Biochemist: The target is the urease accessory protein UreE from Halobacteria: MADRIASDTESVATHRLTIETVGRTSRPRLELPAELDLEAGDVVRLTLDGGEYHARVESNLDGALELRGAFDNTRLARSDDGEDRLAAWVDDSGVDPGRSVLLDVLTEGYHYGLREPGERVVYTARDPPDDSLSRIADSLEE

The starting binder is an antibody Fv: VH: QVQLVQSGAEVKKPGASVKVSCKAFGYTFTDYIYHWVRQAPGQGLEWVGWISPADGVTRYAQKFQGRVTMTRDTSISTAYMELSRLRSDDTAVYYCARGPKPGSFAPGSWGQGTMVTVSS VL: DIQMTQSPSSVSASVGDRVTIACQASQYIEEELNWYQQRPGKAPQLLIYAADRLHSGVPSRFSGSGSGTDFTLTINSLQPEDFATYYCQQSYQLPYTFGGGTKLEIK

This is the structural model for those sequences.
Amino acid sequence: MADRIASDTESVATHRLTIETVGRTSRPRLELPAELDLEAGDVVRLTLDGGEYHARVESNLDGALELRGAFDNTRLARSDDGEDRLAAWVDDSGVDPGRSVLLDVLTEGYHYGLREPGERVVYTARDPPDDSLSRIADSLEE
Amino acid sequence: QVQLVQSGAEVKKPGASVKVSCKAFGYTFTDYIYHWVRQAPGQGLEWVGWISPADGVTRYAQKFQGRVTMTRDTSISTAYMELSRLRSDDTAVYYCARGPKPGSFAPGSWGQGTMVTVSS
Amino acid sequence: DIQMTQSPSSVSASVGDRVTIACQASQYIEEELNWYQQRPGKAPQLLIYAADRLHSGVPSRFSGSGSGTDFTLTINSLQPEDFATYYCQQSYQLPYTFGGGTKLEIK
Repeated sequence: MADRIASDTESVATHRLTIETVGRTSRPRLELPAELDLEAGDVVRLTLDGGEYHARVESNLDGALELRGAFDNTRLARSDDGEDRLAAWVDDSGVDPGRSVLLDVLTEGYHYGLREPGERVVYTARDPPDDSLSRIADSLEE
Repeated sequence: QVQLVQSGAEVKKPGASVKVSCKAFGYTFTDYIYHWVRQAPGQGLEWVGWISPADGVTRYAQKFQGRVTMTRDTSISTAYMELSRLRSDDTAVYYCARGPKPGSFAPGSWGQGTMVTVSS
Repeated sequence: DIQMTQSPSSVSASVGDRVTIACQASQYIEEELNWYQQRPGKAPQLLIYAADRLHSGVPSRFSGSGSGTDFTLTINSLQPEDFATYYCQQSYQLPYTFGGGTKLEIK
């Protein structure tokens, strides 16, 4: 069952990110705050502009985590293939490099939302699939 | 074309209540924030509050807290503002306004305004 | 409440002139500053939001700038239809207060 949750609800943690681009027309990059419980290689669900997409967490040379794109499914996110919805959103928003965006934590480690400052979004928060049967199978090695 | 159509002018006595409607055209009513802003004759603009039709959440300026109630009916794409315990200094044009983008806190597209006159 | 101070309160200018209107917030509001035009007897109209974003349909002679506490609306080539009162508004912190207005008279 999906829960509706507003971006300004007290339980939603919000982080300010800065949009960066590298080179000529390179794709946007969003450095993630260190306090997020994420690792390089993770794929998260990312809601932006009313759509739900998937983004792979990447590591830069400094060891900081960042997002470099958002795609229609996890396979495309892992392969960096298909239409980049994050780049499209940045283009449509007209946000210049150096401007801020907001990252809302909907489900820690799993689902995040992106919005411009000065906006309120009502999300449908998702939880990871329940795989308790898989964990039970793993634990039956006793 | 966004169009917001408000209810007609009202004349009220002190102590009464008034309810102003703001009808939005289109099936995207719930995506936007709807503001109410008033303007007393010859004066500037004063923000009253907003409502989010998506979840019914409201926020009011403190000076109206306890006297204003904002509601919506999503089936007819209409936002409402009710102001109670009216005083002569509540005489103003009351505007509704929708944000320029989904979720935006900026009043964007404005209704034509509703004159509310409070006199004995 | 965040107070929004506009200057000047009124200005007279000729068609073709460049006009600048200032708005100062009593506290830091990032870029969450909006500008409105109100012609006599009409509802306000959004010109600029997020300090420098031109609203759809607004002529390019209008521009906004600023961040933090100090903001500016500029009209680069004043036209007869620009005769109006201009308001700034912050949308950073409730209540979303307006400035006192600047009346632009064309002479």

How does it sit?

Structural biologist: Every structure and change in binding here is computed, not measured. I'll mark heavy-chain residues HC and light-chain residues LC, numbered sequentially along each chain; unmarked residues are the target's.

The heavy chain surrounds R120, in a target loop. HC I33, HC W50 and HC V57 lie against it, HC S52 hydrogen-bonds to it, and HC D55 forms a salt bridge. CDR-H3 follows the same loop, while acidic light-chain residues meet R16 and R99 on the target's strands.

Biochemist: HC R59 forms a salt bridge with D8. If I drop HC R59→W from the panel, do I miss a better binder?

Structural biologist: No, drop it; predicted binding declines sharply. The variant has no reliable pose, but tryptophan cannot replace the charge pairing, which may explain the loss.

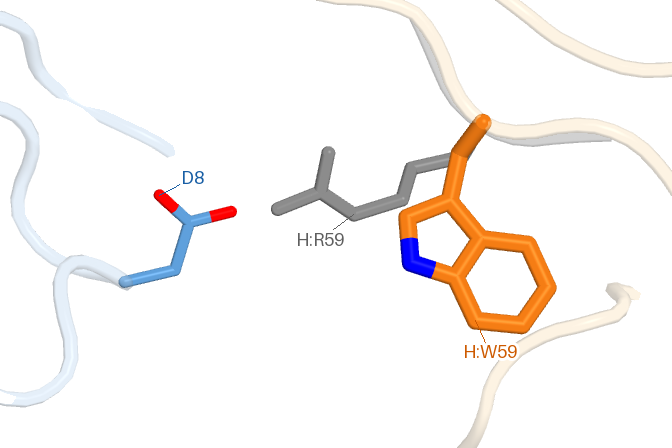
HC R59→W overlaid on the starting pose near D8, with the old side chain gray, the new one orange and target residues blue. These views use one predicted model apiece and draw its polar contacts as dashes; the text counts only contacts that most of the models share.

Biochemist: HC G103 shares a backbone hydrogen bond with R120. Is HC G103→R worth synthesizing for tighter binding?

Structural biologist: No, it's predicted to bind worse. Its placement is uncertain, so I can only suggest that a long, positive side chain is unwelcome beside the target's arginine.

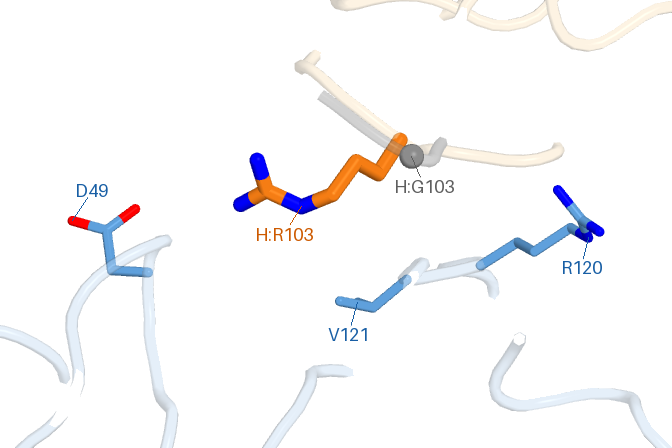
HC G103→R with target D49, R120 and V121.

Biochemist: HC W50 rests against R120. Does HC W50→D gain or lose affinity?

Structural biologist: It loses a great deal of predicted affinity, and no dependable pose emerges. An acid might seem a natural partner for arginine, but the broad aromatic face probably matters more here. The starting design remains the parent.

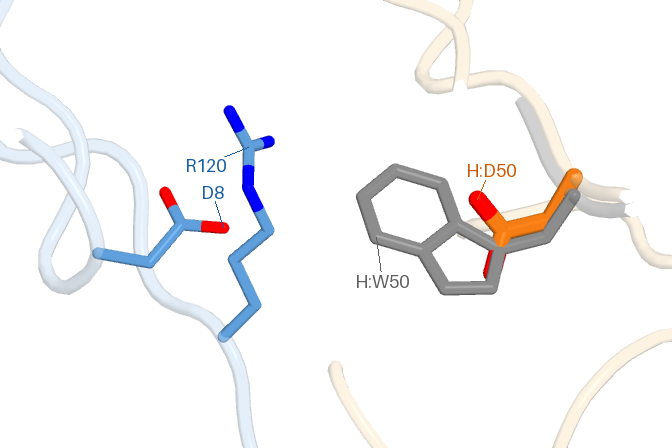
HC W50→D overlaid on the starting pose, with target D8 and R120.

Biochemist: LC E30 pairs with R16, and LC S91 has no steady contact. Would skipping LC E30→Y + LC S91→Y mean missing a better binder?

Structural biologist: Yes, keep it; modelled binding improves, and it becomes the parent. LC Y30 lies against R16 and LC Y91 against G118. LC E32 trades its hydrogen bond to the G118 backbone for a salt bridge with R16, and LC E31 gains one with R99. The rings seem to add packing while neighboring acids handle the charges, though this round cannot separate the two swaps.

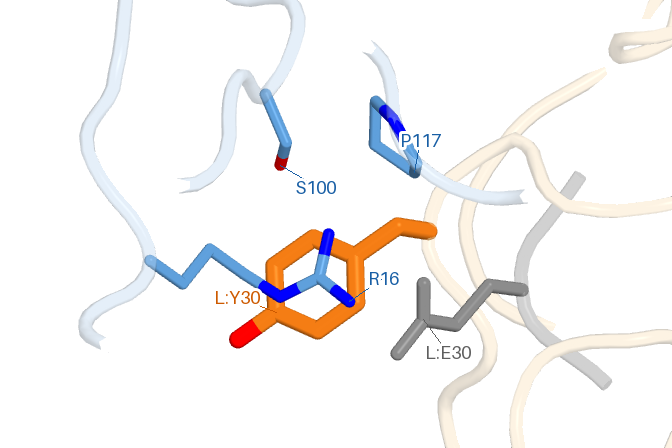
LC E30→Y with target R16, S100 and P117.

Biochemist: HC F105 covers G118, E119 and R120, and bonds backbone to backbone with G118. Is HC F105→L worth making?

Structural biologist: Likely so; it's predicted to bind better and is carried forward. Leucine keeps the same contacts, so they don't explain the gain. Perhaps the smaller side chain fits more comfortably against the loop.

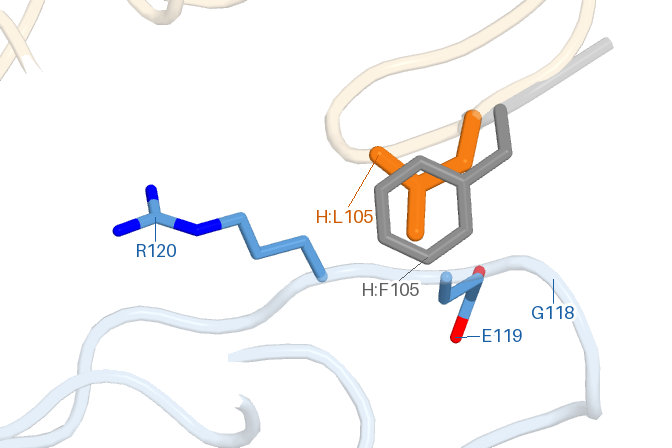
HC F105→L with target G118, E119 and R120.

Biochemist: LC Y30 leans on R16. Explain whether the reversal, LC Y30→E, gains or loses affinity against the parent.

Structural biologist: It loses heavily in the prediction, even though glutamate touches R16, forms a salt bridge with it and hydrogen-bonds to S100. This isolates the tyrosine's value. With LC E32 already pairing with R16, a ring against the arginine probably offers more than a second acid.

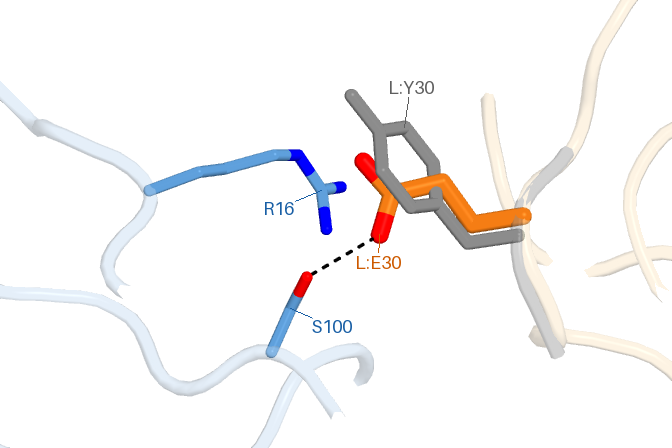
LC Y30→E with target R16 and S100.

Biochemist: LC A50 hydrogen-bonds to R99 through its backbone. Would I miss a better binder by leaving out LC A50→Q?

Structural biologist: No, it's expected to bind about the same, so the parent stays. Glutamine bonds to E116 instead, apparently exchanging one polar contact for another of similar worth.

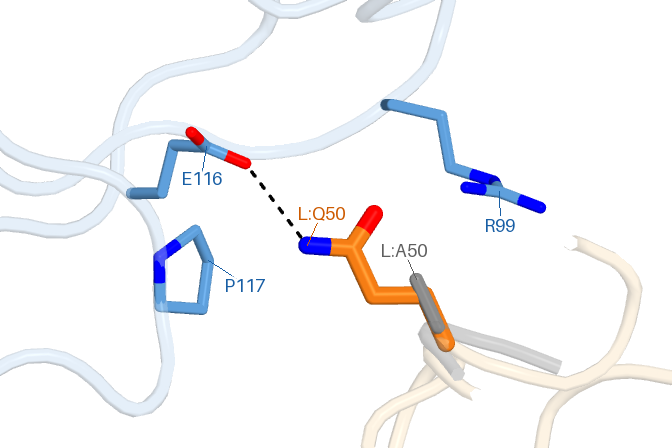
LC A50→Q with target R99, E116 and P117.

Biochemist: HC G103 holds the R120 backbone, while LC E32 pairs with R16 and touches P117. Does HC G103→L + LC E32→W merit synthesis?

Structural biologist: No, computed binding is far worse. Leucine keeps the backbone bond and touches E119, and tryptophan covers P117 and G118. LC E31 shifts its packing from R99 to P117 and takes over the R16 salt bridge. HC K101 loses its bridge to E119, and LC A50 its bond to R99. Added bulk may disturb this polar network, but I can't blame either swap alone.

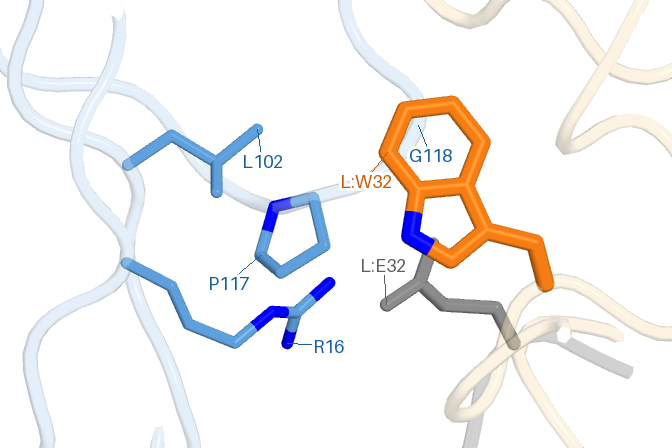
LC E32→W with target R16, L102, P117 and G118.

Biochemist: HC D55 makes a salt bridge with R120. Which way does affinity move with HC D55→Q?

Structural biologist: Down, by prediction. Glutamine only grazes R120 and V122, suggesting that a neutral amide cannot stand in for the short, charged aspartate.

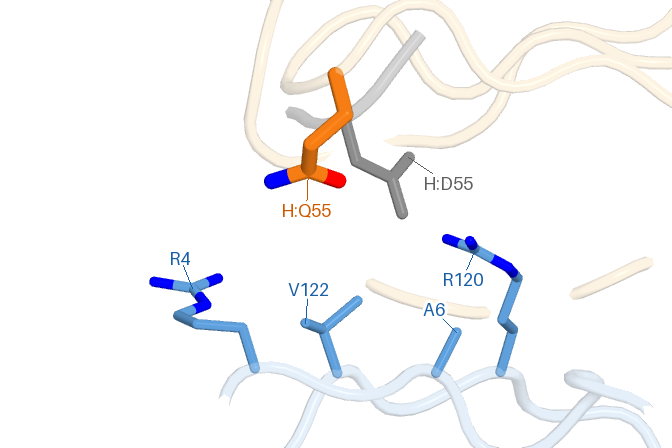
HC D55→Q with target R4, A6, R120 and V122.

Biochemist: HC R59 pairs with D8, and HC G103 bonds to the R120 backbone. I'm tempted to drop HC R59→N + HC G103→L. Would I be missing anything?

Structural biologist: No, modelled binding declines. Asparagine finds no lasting contact, and although leucine preserves the backbone bond, HC K101 again loses E119. The two missing salt bridges are a plausible cause, with each swap's share unresolved.

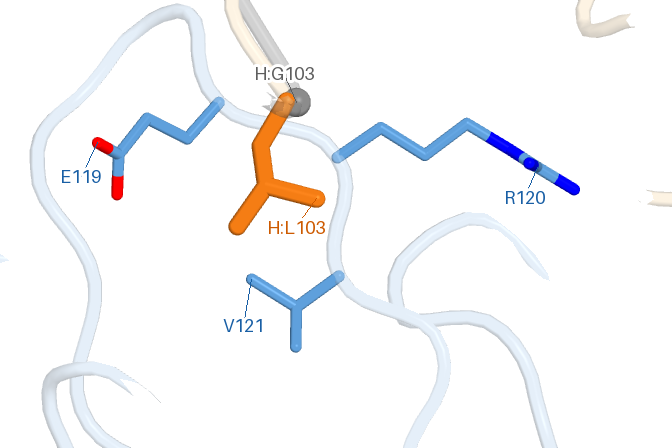
HC G103→L with target E119, R120 and V121.

Biochemist: LC R53 bonds to the G94 backbone and pairs with D96, but sits near the positive R99. Is LC R53→S worth synthesizing?

Structural biologist: No, expect weaker binding. Serine merely brushes R99. Removing the like charge apparently doesn't repay the loss of both polar contacts.

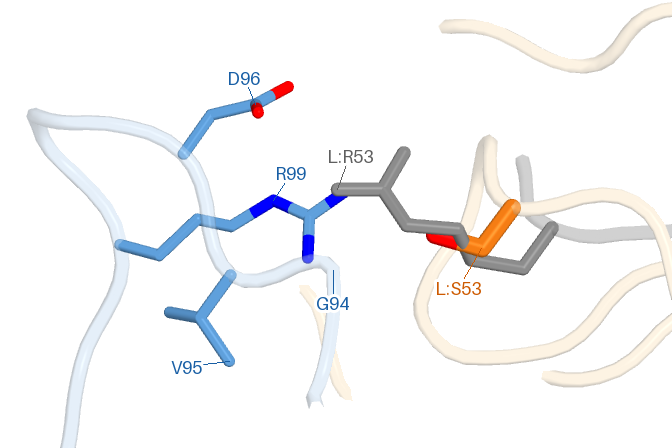
LC R53→S with target G94, V95, D96 and R99.

Biochemist: HC S104 only skims G118, and LC R53 has those same contacts. Does HC S104→Q + LC R53→N gain or lose affinity?

Structural biologist: It loses predicted affinity. Glutamine makes glancing contacts from E116 to E119, as asparagine does with G94 and R99, while HC K101 and HC L105 both let go of E119. Shortening LC R53 may hurt as it did before, though the heavy-chain swap could contribute.

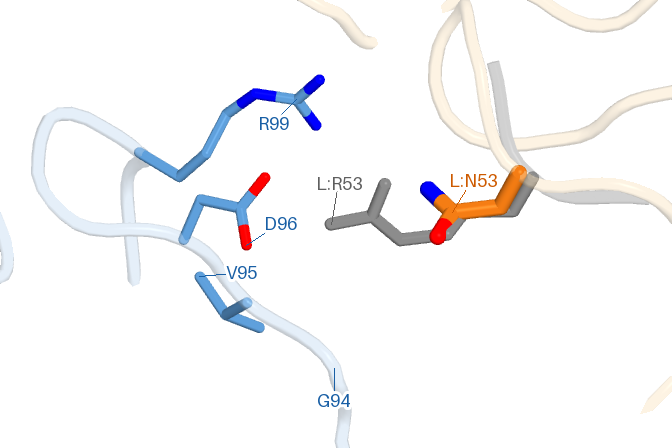
LC R53→N with target G94, V95, D96 and R99.

Biochemist: HC A106 has no consistent contact with the target. Would cutting HC A106→I cost me a better binder?

Structural biologist: Yes, keep it; it's predicted to bind better and becomes the parent. Isoleucine itself hardly reaches G118. Elsewhere, HC R59 gains a hydrogen bond to the D8 backbone, and LC R53 gains one to the S93 backbone while giving up D96. The benefit may be indirect, perhaps through firmer support of CDR-H3.

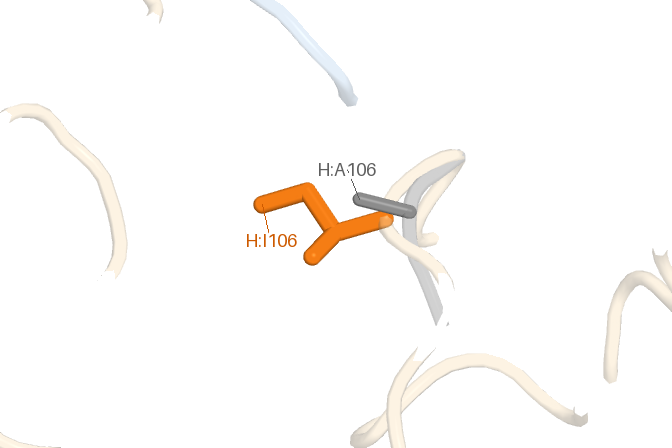
HC A106→I, with no target residue close enough to draw.

Biochemist: LC R53 now bonds to S93 and pairs with E116, still near R99. Should I make LC R53→K for tighter binding?

Structural biologist: Probably not; computed binding looks unchanged, so arginine stays. Lysine bonds to the G94 backbone and pairs with D96, also close to R99, while LC E31 loses its R99 salt bridge. Either long, positive side chain seems able to find partners here.

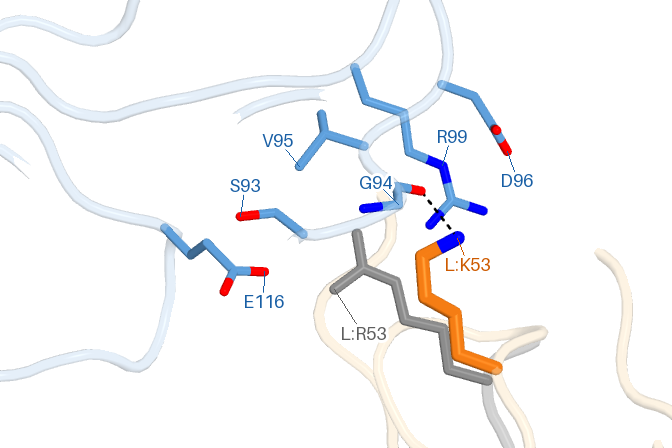
LC R53→K with target S93, G94, D96, R99 and E116.

Biochemist: HC D55 pairs with R120, and HC L105 lies against G118 and R120. What happens to affinity with HC D55→W + HC L105→Y?

Structural biologist: It's predicted to fall steeply. Tyrosine keeps the backbone bond to G118, covers the loop and hydrogen-bonds to D8. But tryptophan scarcely meets R120, and HC W50 and HC V57 both lose their packing against it. Disruption of the R120 pocket is the likely cause, though either swap could play a part.

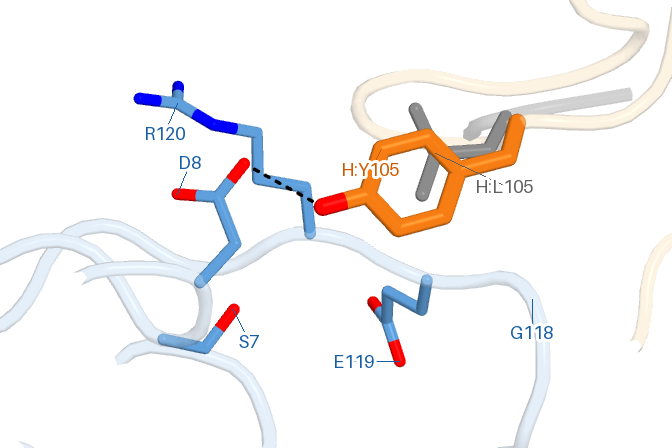
HC L105→Y with target D8, G118, E119 and R120.

Biochemist: LC Y92 sits against R16. If I omit LC Y92→D, am I passing up a better binder?

Structural biologist: No, modelled binding is about level, and the parent keeps its tyrosine. Aspartate forms a salt bridge with R16, which seems to compensate for the lost packing.

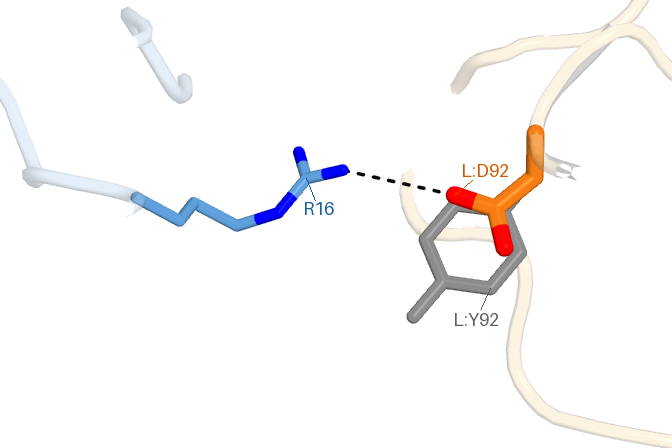
LC Y92→D with target R16.

Biochemist: HC I33 now has only a faint contact with R120, and LC Y92 still rests on R16. Is HC I33→D + LC Y92→E worth making?

Structural biologist: No, it's predicted to bind worse. Glutamate pairs with R16, but aspartate has no stable partner. HC L105 also loses its packing against G118, and LC R53 its bond to S93. Since an acid was tolerated at LC 92, I suspect the unpaired charge at HC 33, but no variant tests it alone.

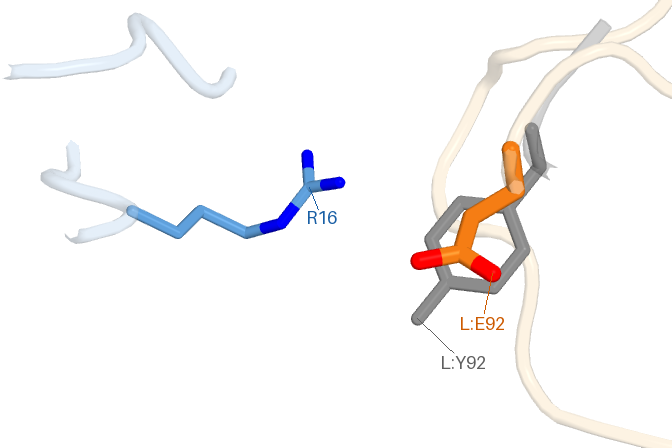
LC Y92→E with target R16.

Biochemist: Which design ranks highest overall?

Structural biologist: The one carrying HC F105→L + HC A106→I + LC E30→Y + LC S91→Y. It's predicted to bind far better than the start, with a confidently modelled interface: VH: QVQLVQSGAEVKKPGASVKVSCKAFGYTFTDYIYHWVRQAPGQGLEWVGWISPADGVTRYAQKFQGRVTMTRDTSISTAYMELSRLRSDDTAVYYCARGPKPGSLIPGSWGQGTMVTVSS VL: DIQMTQSPSSVSASVGDRVTIACQASQYIYEELNWYQQRPGKAPQLLIYAADRLHSGVPSRFSGSGSGTDFTLTINSLQPEDFATYYCQQYYQLPYTFGGGTKLEIK

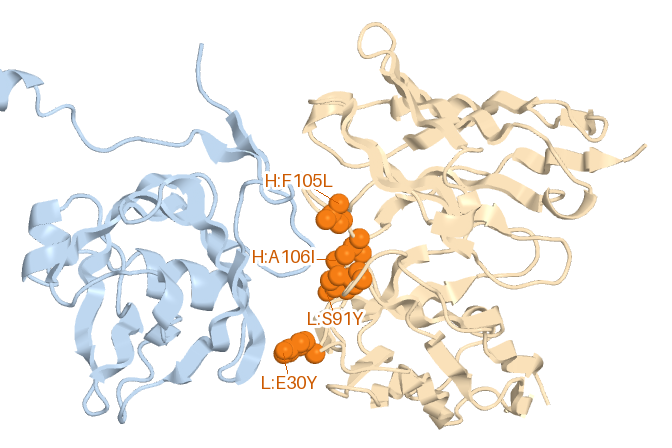
The final complex, with the target pale blue, the binder pale orange and side chains that differ from the start as orange spheres.

Biochemist: So what does this target want from a binder?

Structural biologist: The predictions favor a pocket for R120, with an aromatic face at HC 50 and an acid at HC 55, alongside HC S52 and HC V57. Along the target loop, they favor glycine at HC 103 and leucine at HC 105, both making backbone hydrogen bonds, with isoleucine at HC 106.

R16 is best served by tyrosine at LC 30 beside the acid LC E32, while LC 92 accepts tyrosine or aspartate. LC E31 and LC D52 pair with R99. The target's acids call for long, positive side chains: HC R59 for D8, HC K101 for E116, and arginine or lysine at LC 53.

The predictions argue against neutralizing HC 55, HC 59 or LC 53, adding bulk at HC 103, or replacing the rings at HC 50 and LC 30 with acids. This target's arginines appear to want packing as well as opposite charge.